Biochemist: The target is the lactose/cellobiose PTS transporter subunit IIB from Lactobacillales.

Target sequence: MIEAEAKTATEEAVVVAEAQLDAKTEKKVIESLAKGKENINVLVLCAGAGTSAMLANALKEGAEKYDAPITADAGAYGSHYEIMSDYDVIVLAPQVNSYYDDIKKDTDNLGIKLLATKGAEYIALTRDPEKAIEYILSEV

Starting minibinder: SAEAERELIMFVRLYLMNYSYDYIGDNYSERVPRRIEELVEERLLEVAEEVRRAVERGGGLEEAADELSKEAAKEIVEEVRSQ

Predicted structure:
Amino acid sequence: MIEAEAKTATEEAVVVAEAQLDAKTEKKVIESLAKGKENINVLVLCAGAGTSAMLANALKEGAEKYDAPITADAGAYGSHYEIMSDYDVIVLAPQVNSYYDDIKKDTDNLGIKLLATKGAEYIALTRDPEKAIEYILSEV
Amino acid sequence: SAEAERELIMFVRLYLMNYSYDYIGDNYSERVPRRIEELVEERLLEVAEEVRRAVERGGGLEEAADELSKEAAKEIVEEVRSQ
Repeated sequence: MIEAEAKTATEEAVVVAEAQLDAKTEKKVIESLAKGKENINVLVLCAGAGTSAMLANALKEGAEKYDAPITADAGAYGSHYEIMSDYDVIVLAPQVNSYYDDIKKDTDNLGIKLLATKGAEYIALTRDPEKAIEYILSEV
Repeated sequence: SAEAERELIMFVRLYLMNYSYDYIGDNYSERVPRRIEELVEERLLEVAEEVRRAVERGGGLEEAADELSKEAAKEIVEEVRSQ
């Protein structure tokens, strides 16, 4: 009885300690990737169905949670021509990847980093704010 | 609630659109993006309802959306290719 109660309490303490260590490790990785970087302004482009807002929101959430130097907006292909010069990075949703070569001409001329994703990758980033931040930081 | 349903629909749209582009591959005509969008919108409410039912039976939201949207996306791409 006493040994079982002590084991249970110890297991709870270990679980809490492991969660705290995992969070500290994740923050240290992001801090290391972000070291020395100024703010990175990201534009996520889709075909207008609104799914780019979901990744942009994941980036905003991750930036706030991990104190990462990232801001993000969502936009539709076509309307980006007026605003793209305000951004450091453009992330293409898979539905506009067919425009990659056309967009790359403009981003190369303006010094903008262009990133393209596969659908499964895009979904994963949208679901995981930490991974979304790490993706941007590791690619710039 | 109406807000929860709108969120579910947008969530499912994310999965349907992105898996459809994975399955269609890299070599497709200029008309394919519009066809995929049209077919996704045609299937959206049905798939969202299937996801909702799976969640009501105790399934995970992301797991159900992933599985059900993959199946629907394969059907969408088959239809696009048949045209």

Structural biologist: Every structure and binding outcome we discuss is computed, not measured.

Biochemist: What does E30R do in the binder's second helix?

Structural biologist: The starting design has no reliable placement on the target, so E30 has no known partner. The candidate is a poorer predicted binder. It also lacks a clear placement, leaving no contacts to explain the effect of reversing this charge.

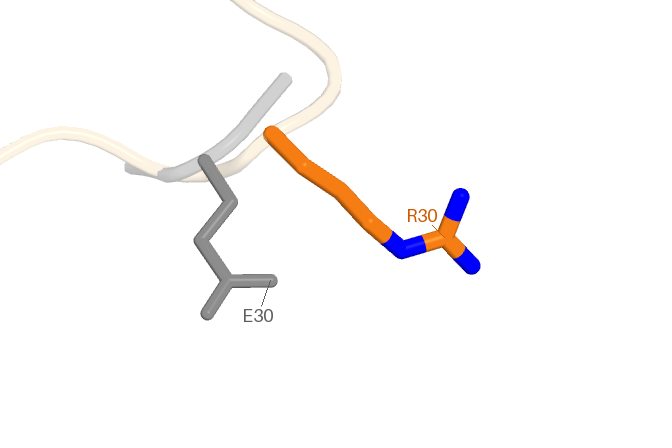
E30R, with the old side chain gray and the new one orange; target residues, blue in other close-ups, are too distant to appear. Each close-up shows one of several predicted models, with close polar atoms joined by dashes; the text counts only contacts that most of the models share.

Biochemist: And M10F+N18H+Y21S, in the first helix?

Structural biologist: None of the original residues has contacts I can trust. Predicted affinity falls, and the starting design remains the baseline. The candidate finds no dependable position either, so the cause is unclear.

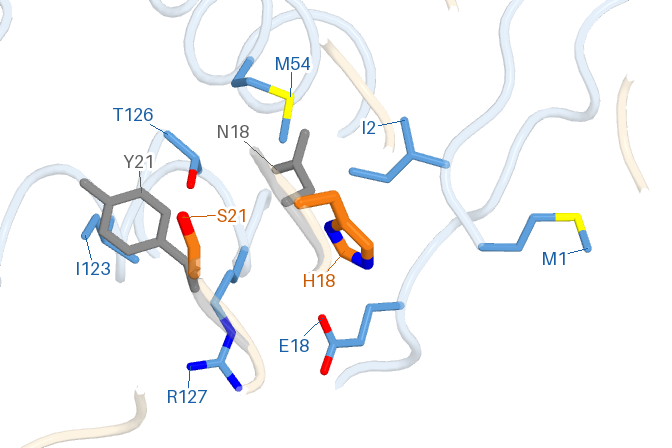
N18H and Y21S near target residues including M54, I123, T126 and R127, with the old binder overlaid on the new pose.

Biochemist: What about Y19L+E30R+E37T?

Structural biologist: Y19 is in the first helix and both glutamates are in the second, all without assignable partners. Predicted affinity rises, making this the baseline. The binder now has a defined position, with L19 against target I123, while R30 and T37 make no consistent contact. Leucine plausibly suits that hydrophobic neighbor, and losing negative charge may matter too, but I cannot credit any one substitution.

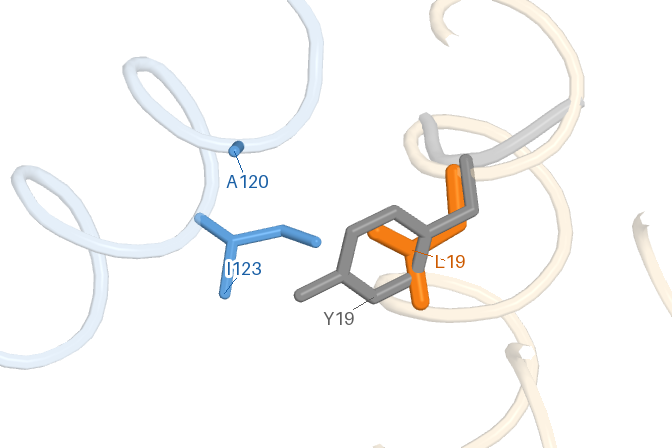
Y19L beside target A120 and I123.

Biochemist: From that baseline, how does Y15Q+L19I+E62Q fare?

Structural biologist: Binder Y15 and L19 both rest against target I123. Y15 also touches and hydrogen-bonds to target R127, which forms a salt bridge with E62 in the binder's third helix. The candidate is predicted to bind far more weakly. Its placement becomes uncertain, perhaps because an aromatic ring, a charge and the leucine's shape all go at once.

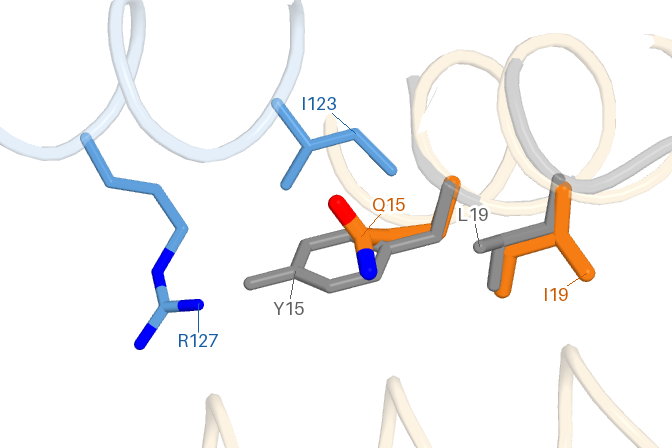
Y15Q and L19I overlaid on the earlier pose, with target I123 and R127.

Biochemist: What happens with M10A+N18A+Y28K?

Structural biologist: Binder N18 nestles among target P94, G119, Y122 and I123. M10 only grazes target A49, T51 and M54, and Y28, in a loop, brushes target P94, Q95 and S98. Predicted affinity is much lower, with no clear binding arrangement. Alanine may leave a gap where N18 sits, though the other substitutions could contribute.

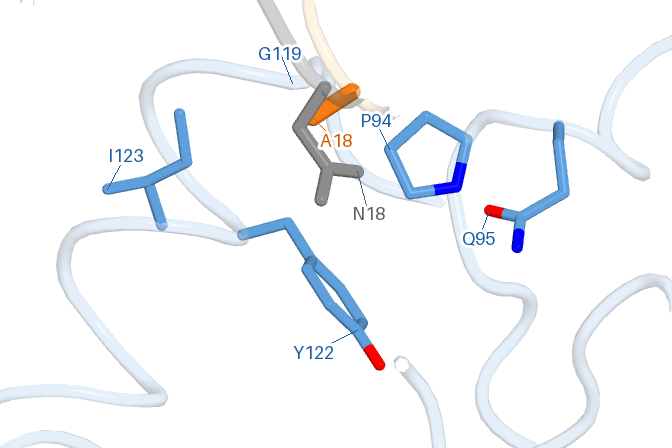
N18A among target P94, Q95, G119, Y122 and I123.

Biochemist: How about R13F+Y15A+D22P, all in the first helix?

Structural biologist: R13 has no consistent target partner, Y15 meets target I123 and R127, and D22 hydrogen-bonds to the backbone of target G119 and A120. This is a much poorer predicted binder, and it cannot be placed reliably. Proline cannot reproduce aspartate's hydrogen bonds and tends to disrupt helices, while alanine removes the tyrosine ring. Both are plausible causes.

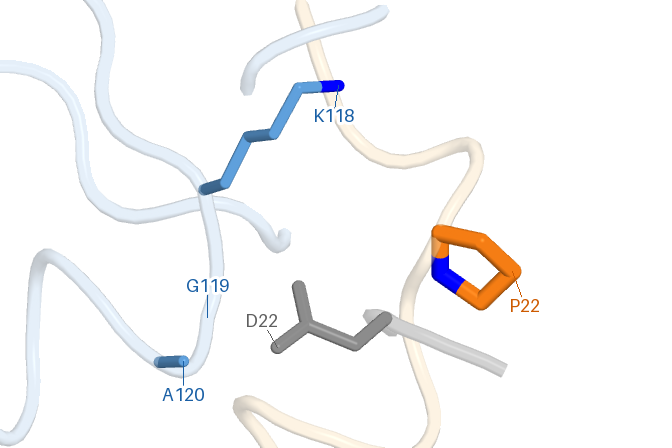
D22P overlaid on the earlier pose, with target K118, G119 and A120.

Biochemist: What does Y15E do by itself?

Structural biologist: It replaces the ring lying against target I123 and R127. Predicted affinity falls sharply, and no dependable complex emerges. Glutamate could in principle pair with arginine, but it is probably a poor replacement for a broad aromatic surface beside isoleucine.

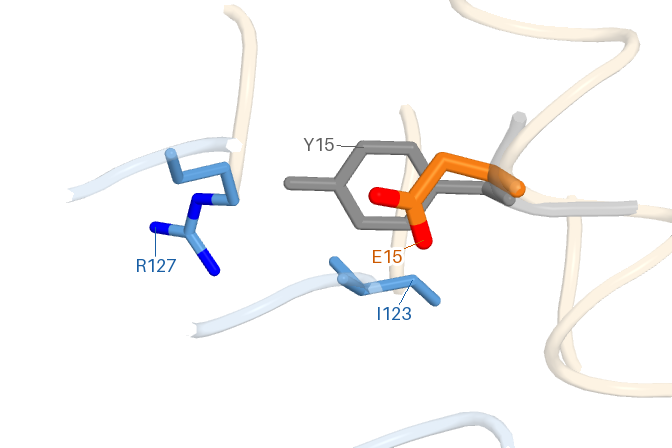
Y15E overlaid on the earlier pose, with target I123 and R127.

Biochemist: And L19F?

Structural biologist: L19 leans on target I123. With phenylalanine, the design is predicted to bind much more weakly and loses its defined position. Hydrophobicity alone seems insufficient here, but the contacts do not reveal why this ring is unfavorable.

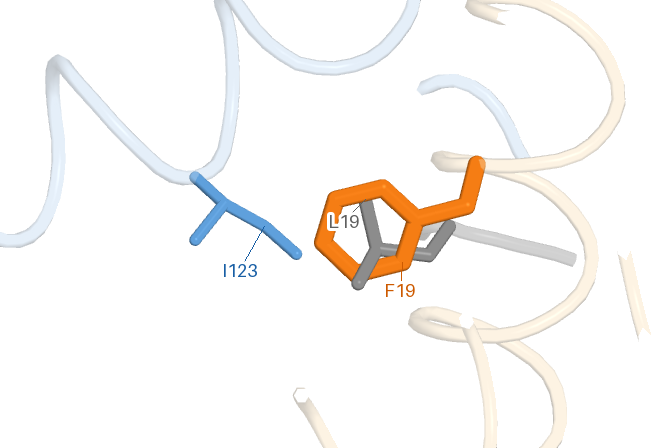
L19F beside target I123.

Biochemist: What about E62Q alone?

Structural biologist: E62 lies against target R127 and forms a salt bridge with it. Predicted affinity is far lower, and the placement is unreliable. Glutamine keeps roughly the same size while dropping the charge, which suggests that the charge pairing matters. This substitution could also suffice to explain the result for Y15Q+L19I+E62Q.

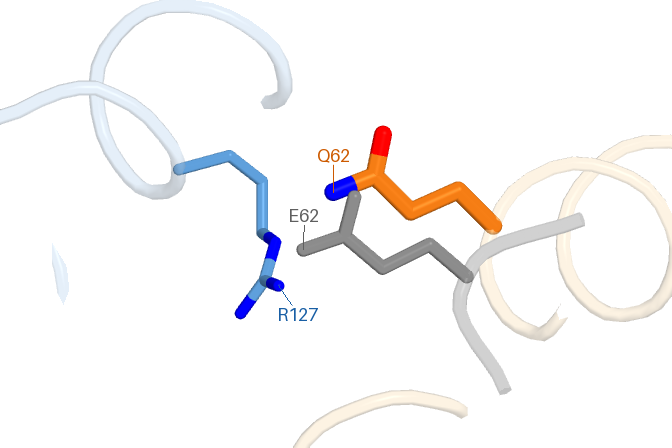
E62Q beside target R127.

Biochemist: How does Y15V+N18F+D22W compare with the baseline?

Structural biologist: Y15 covers target I123 and R127, N18 fits among target P94, G119, Y122 and I123, and D22 bonds to the target backbone at G119 and A120. The candidate is a far poorer predicted binder, with no trustworthy contacts. Bulky rings may crowd the two small polar sites, and valine offers less surface than tyrosine, but these effects are not separable.

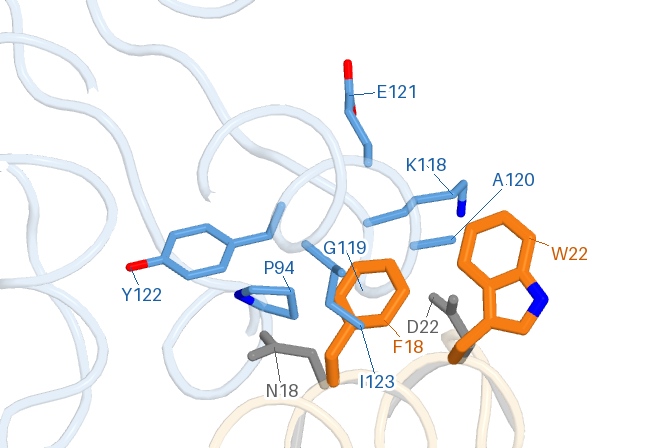
N18F and D22W overlaid on the earlier pose, near target P94 and K118 through I123.

Biochemist: What comes of Y21Q+D22P+E62K?

Structural biologist: Y21 rests on target P94 and Q95, D22 makes those backbone hydrogen bonds, and E62 pairs with target R127. Predicted affinity falls steeply, leaving the binder's position unresolved. Lysine would put a positive charge near the arginine, and proline would remove the hydrogen bonds. With those confounding changes, I can infer little about Y21Q.

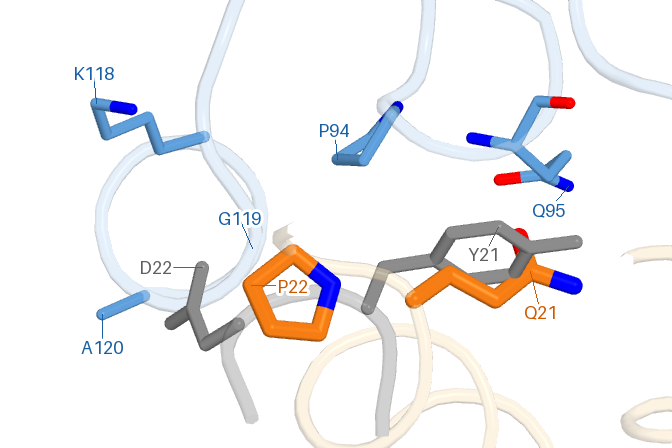
D22P and Y21Q overlaid on the earlier pose, with target P94, Q95, K118, G119 and A120.

Biochemist: And R13H?

Structural biologist: R13 makes no lasting contact with the target. The candidate is predicted to bind far more weakly and has no settled placement. The contacts do not explain this. Arginine might support the helix or the overall charge balance, but that is conjecture.

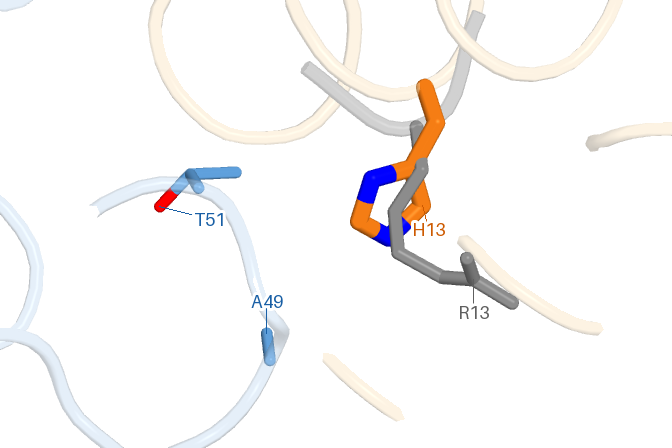
R13H with target A49 and T51.

Biochemist: What is the effect of N18E?

Structural biologist: N18 is surrounded by target P94, G119, Y122 and I123. Predicted affinity is much lower with glutamate, and the complex becomes uncertain. Those neighbors offer no positive charge, so a longer, acidic side chain is probably hard to accommodate.

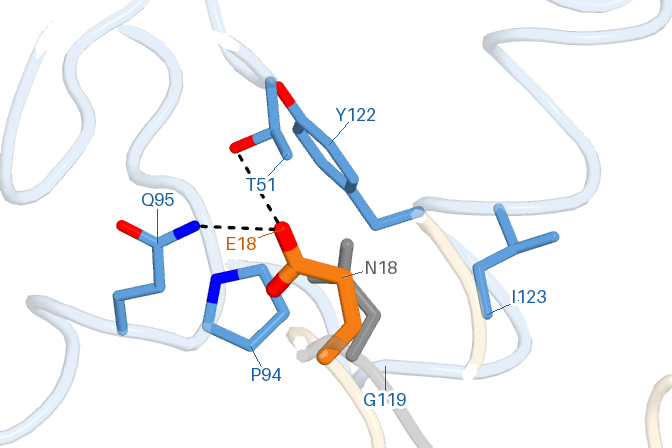
N18E among target T51, P94, Q95, G119, Y122 and I123.

Biochemist: How does Y21T fare?

Structural biologist: Y21 contacts target P94 and Q95. Predicted affinity is essentially unchanged, so the baseline stays. T21 keeps only the P94 contact. Elsewhere, binder M10 meets target M54, F11 meets target R127, and N18 hydrogen-bonds to target Q95. Meanwhile, target R127 loses its packing with binder Y15 and E62 and its hydrogen bond to Y15. The gains may offset the losses, and the ring at position 21 appears dispensable.

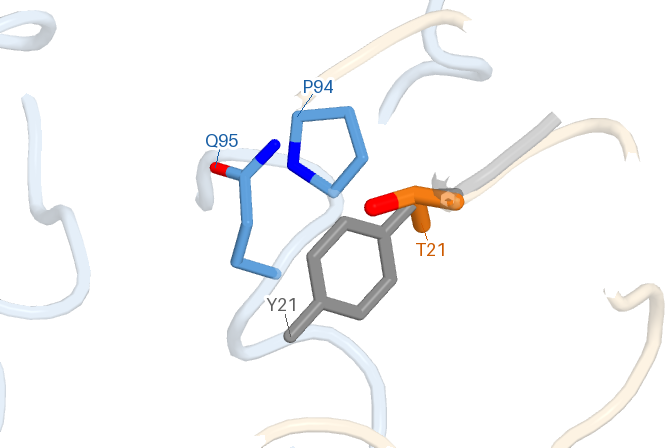
Y21T beside target P94 and Q95.

Biochemist: What about R13H+L14F+D26P?

Structural biologist: L14, in the first helix, sits against target M54, Y122 and T126. The loop residue D26 just reaches target K118, and R13 has no regular partner. This is a much poorer predicted binder, without a reliable placement. R13H alone has a similarly large effect, so I cannot assign blame to L14F or D26P.

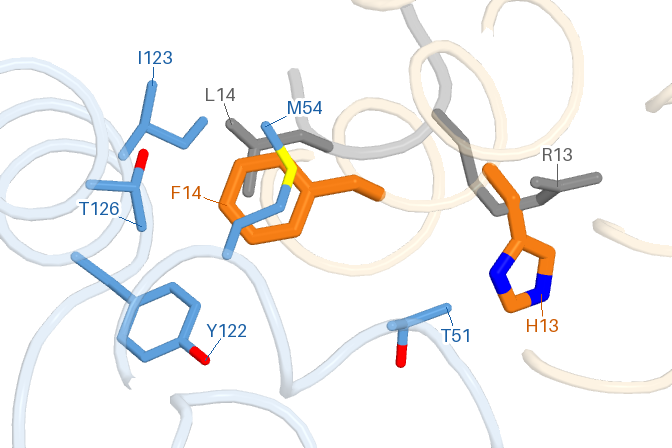
L14F and R13H with target T51, M54, Y122, I123 and T126.

Biochemist: And T37D, in the second helix?

Structural biologist: T37 has no persistent target contact. Predicted affinity rises sharply, and this candidate becomes the baseline. D37 only skims target A47, while binder M10 gains firmer contact with target M54. These modest changes do not explain so large a gain, though aspartate may subtly alter how the helices sit on the target.

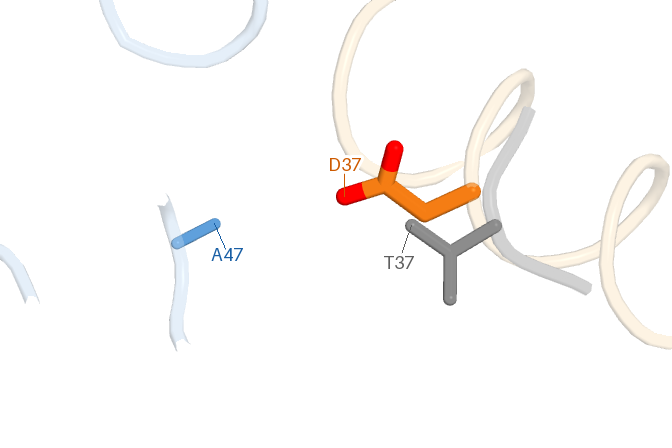
T37D near target A47.

Biochemist: With D37 in place, what does Y21I do?

Structural biologist: Y21 still lies against target P94 and Q95. The candidate is predicted to bind more tightly and becomes the baseline. I21 retains both contacts, and binder R30 now rests against target Y99 and hydrogen-bonds to the backbone of target S98. A compact hydrophobic side chain may let the second helix settle closer while preserving the Q95 contact that threonine loses.

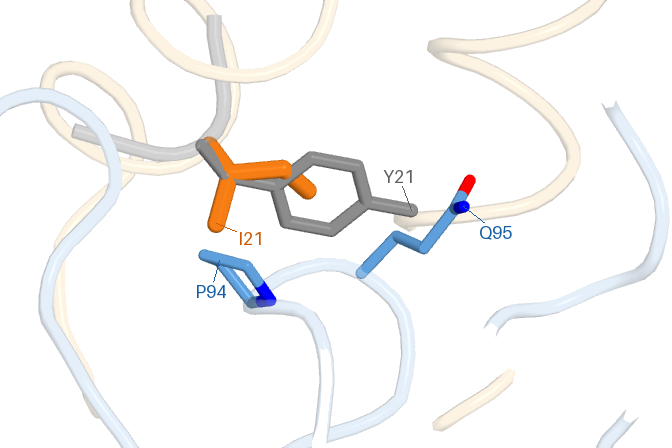
Y21I beside target P94 and Q95.

Biochemist: What happens with F11L+L19Y+P33S?

Structural biologist: In the first helix, F11 touches target R127 and L19 touches target I123. P33, in the second, grazes target Q95. Predicted affinity is higher, and all three substitutions are kept. L11 maintains the R127 contact, Y19 spans target A120 and I123, and S33 lightly touches target Q95 and S98. Binder Y28 now lies against target Q95 and hydrogen-bonds to its backbone, and D37 also bonds to Q95, although R30 loses its bond to target S98.

Removing proline may relax the second helix, but no substitution is isolated. Tyrosine is also the starting residue at position 19, so leucine is not required there, and the L19F result cannot mean that every ring is excluded.

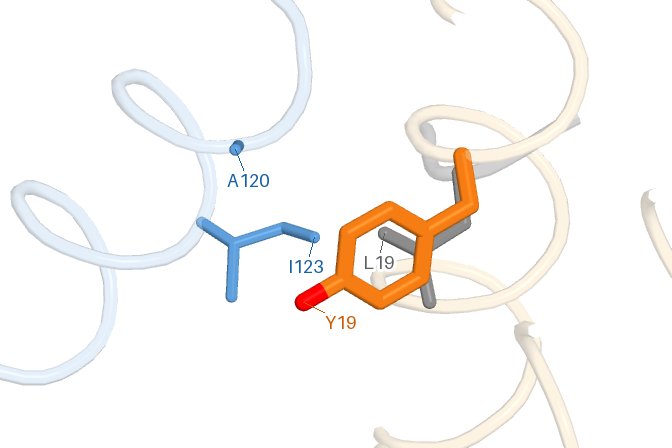
L19Y beside target A120 and I123.

Biochemist: Which design is best overall?

Structural biologist: That last candidate, a far better predicted binder than the start, with a confidently modelled interface. Its net substitutions are F11L+Y21I+E30R+P33S+E37D.

Final sequence: SAEAERELIMLVRLYLMNYSIDYIGDNYSRRVSRRIDELVEERLLEVAEEVRRAVERGGGLEEAADELSKEAAKEIVEEVRSQ

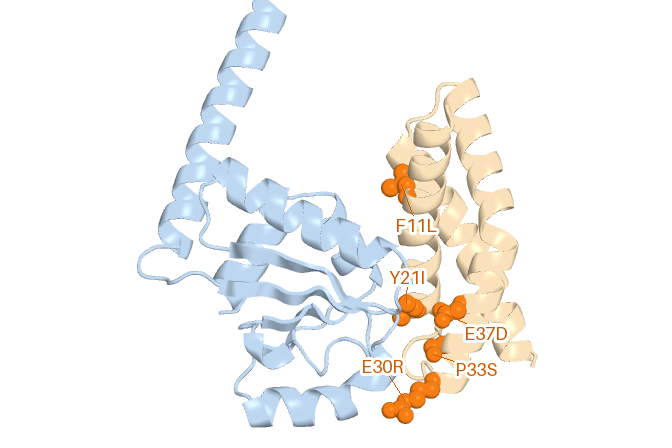
The final complex, with the target pale blue, the binder pale orange and side chains that differ from the start as orange spheres.

Biochemist: What does this target want from a binder?

Structural biologist: The predictions favor a first helix with a largely hydrophobic face. Binder L14, Y15 and Y19 gather around target I123, M10 covers target G50, T51 and M54, and L11 meets target R127. Isoleucine at binder position 21 suits target P94 and Q95, with binder M17 also touching Q95.

They also favor specific polar partners around that face: a small, neutral N18 beside target G119 and I123, D22 bonding to the target backbone at G119 and A120, and an acidic E62 opposite target R127. Binder Y28 and D37 hydrogen-bond to target Q95, while R30 meets target Y99 and forms a salt bridge with target D102.

Single substitutions support aspartate at binder position 37 and isoleucine at 21. They argue against glutamate at 15 or 18, phenylalanine at 19, neutralizing E62, and histidine at 13, even though R13 has no steady partner. Proline at 22 and bulky rings at 18 or 22 also look unfavorable, but that evidence comes only from combined substitutions.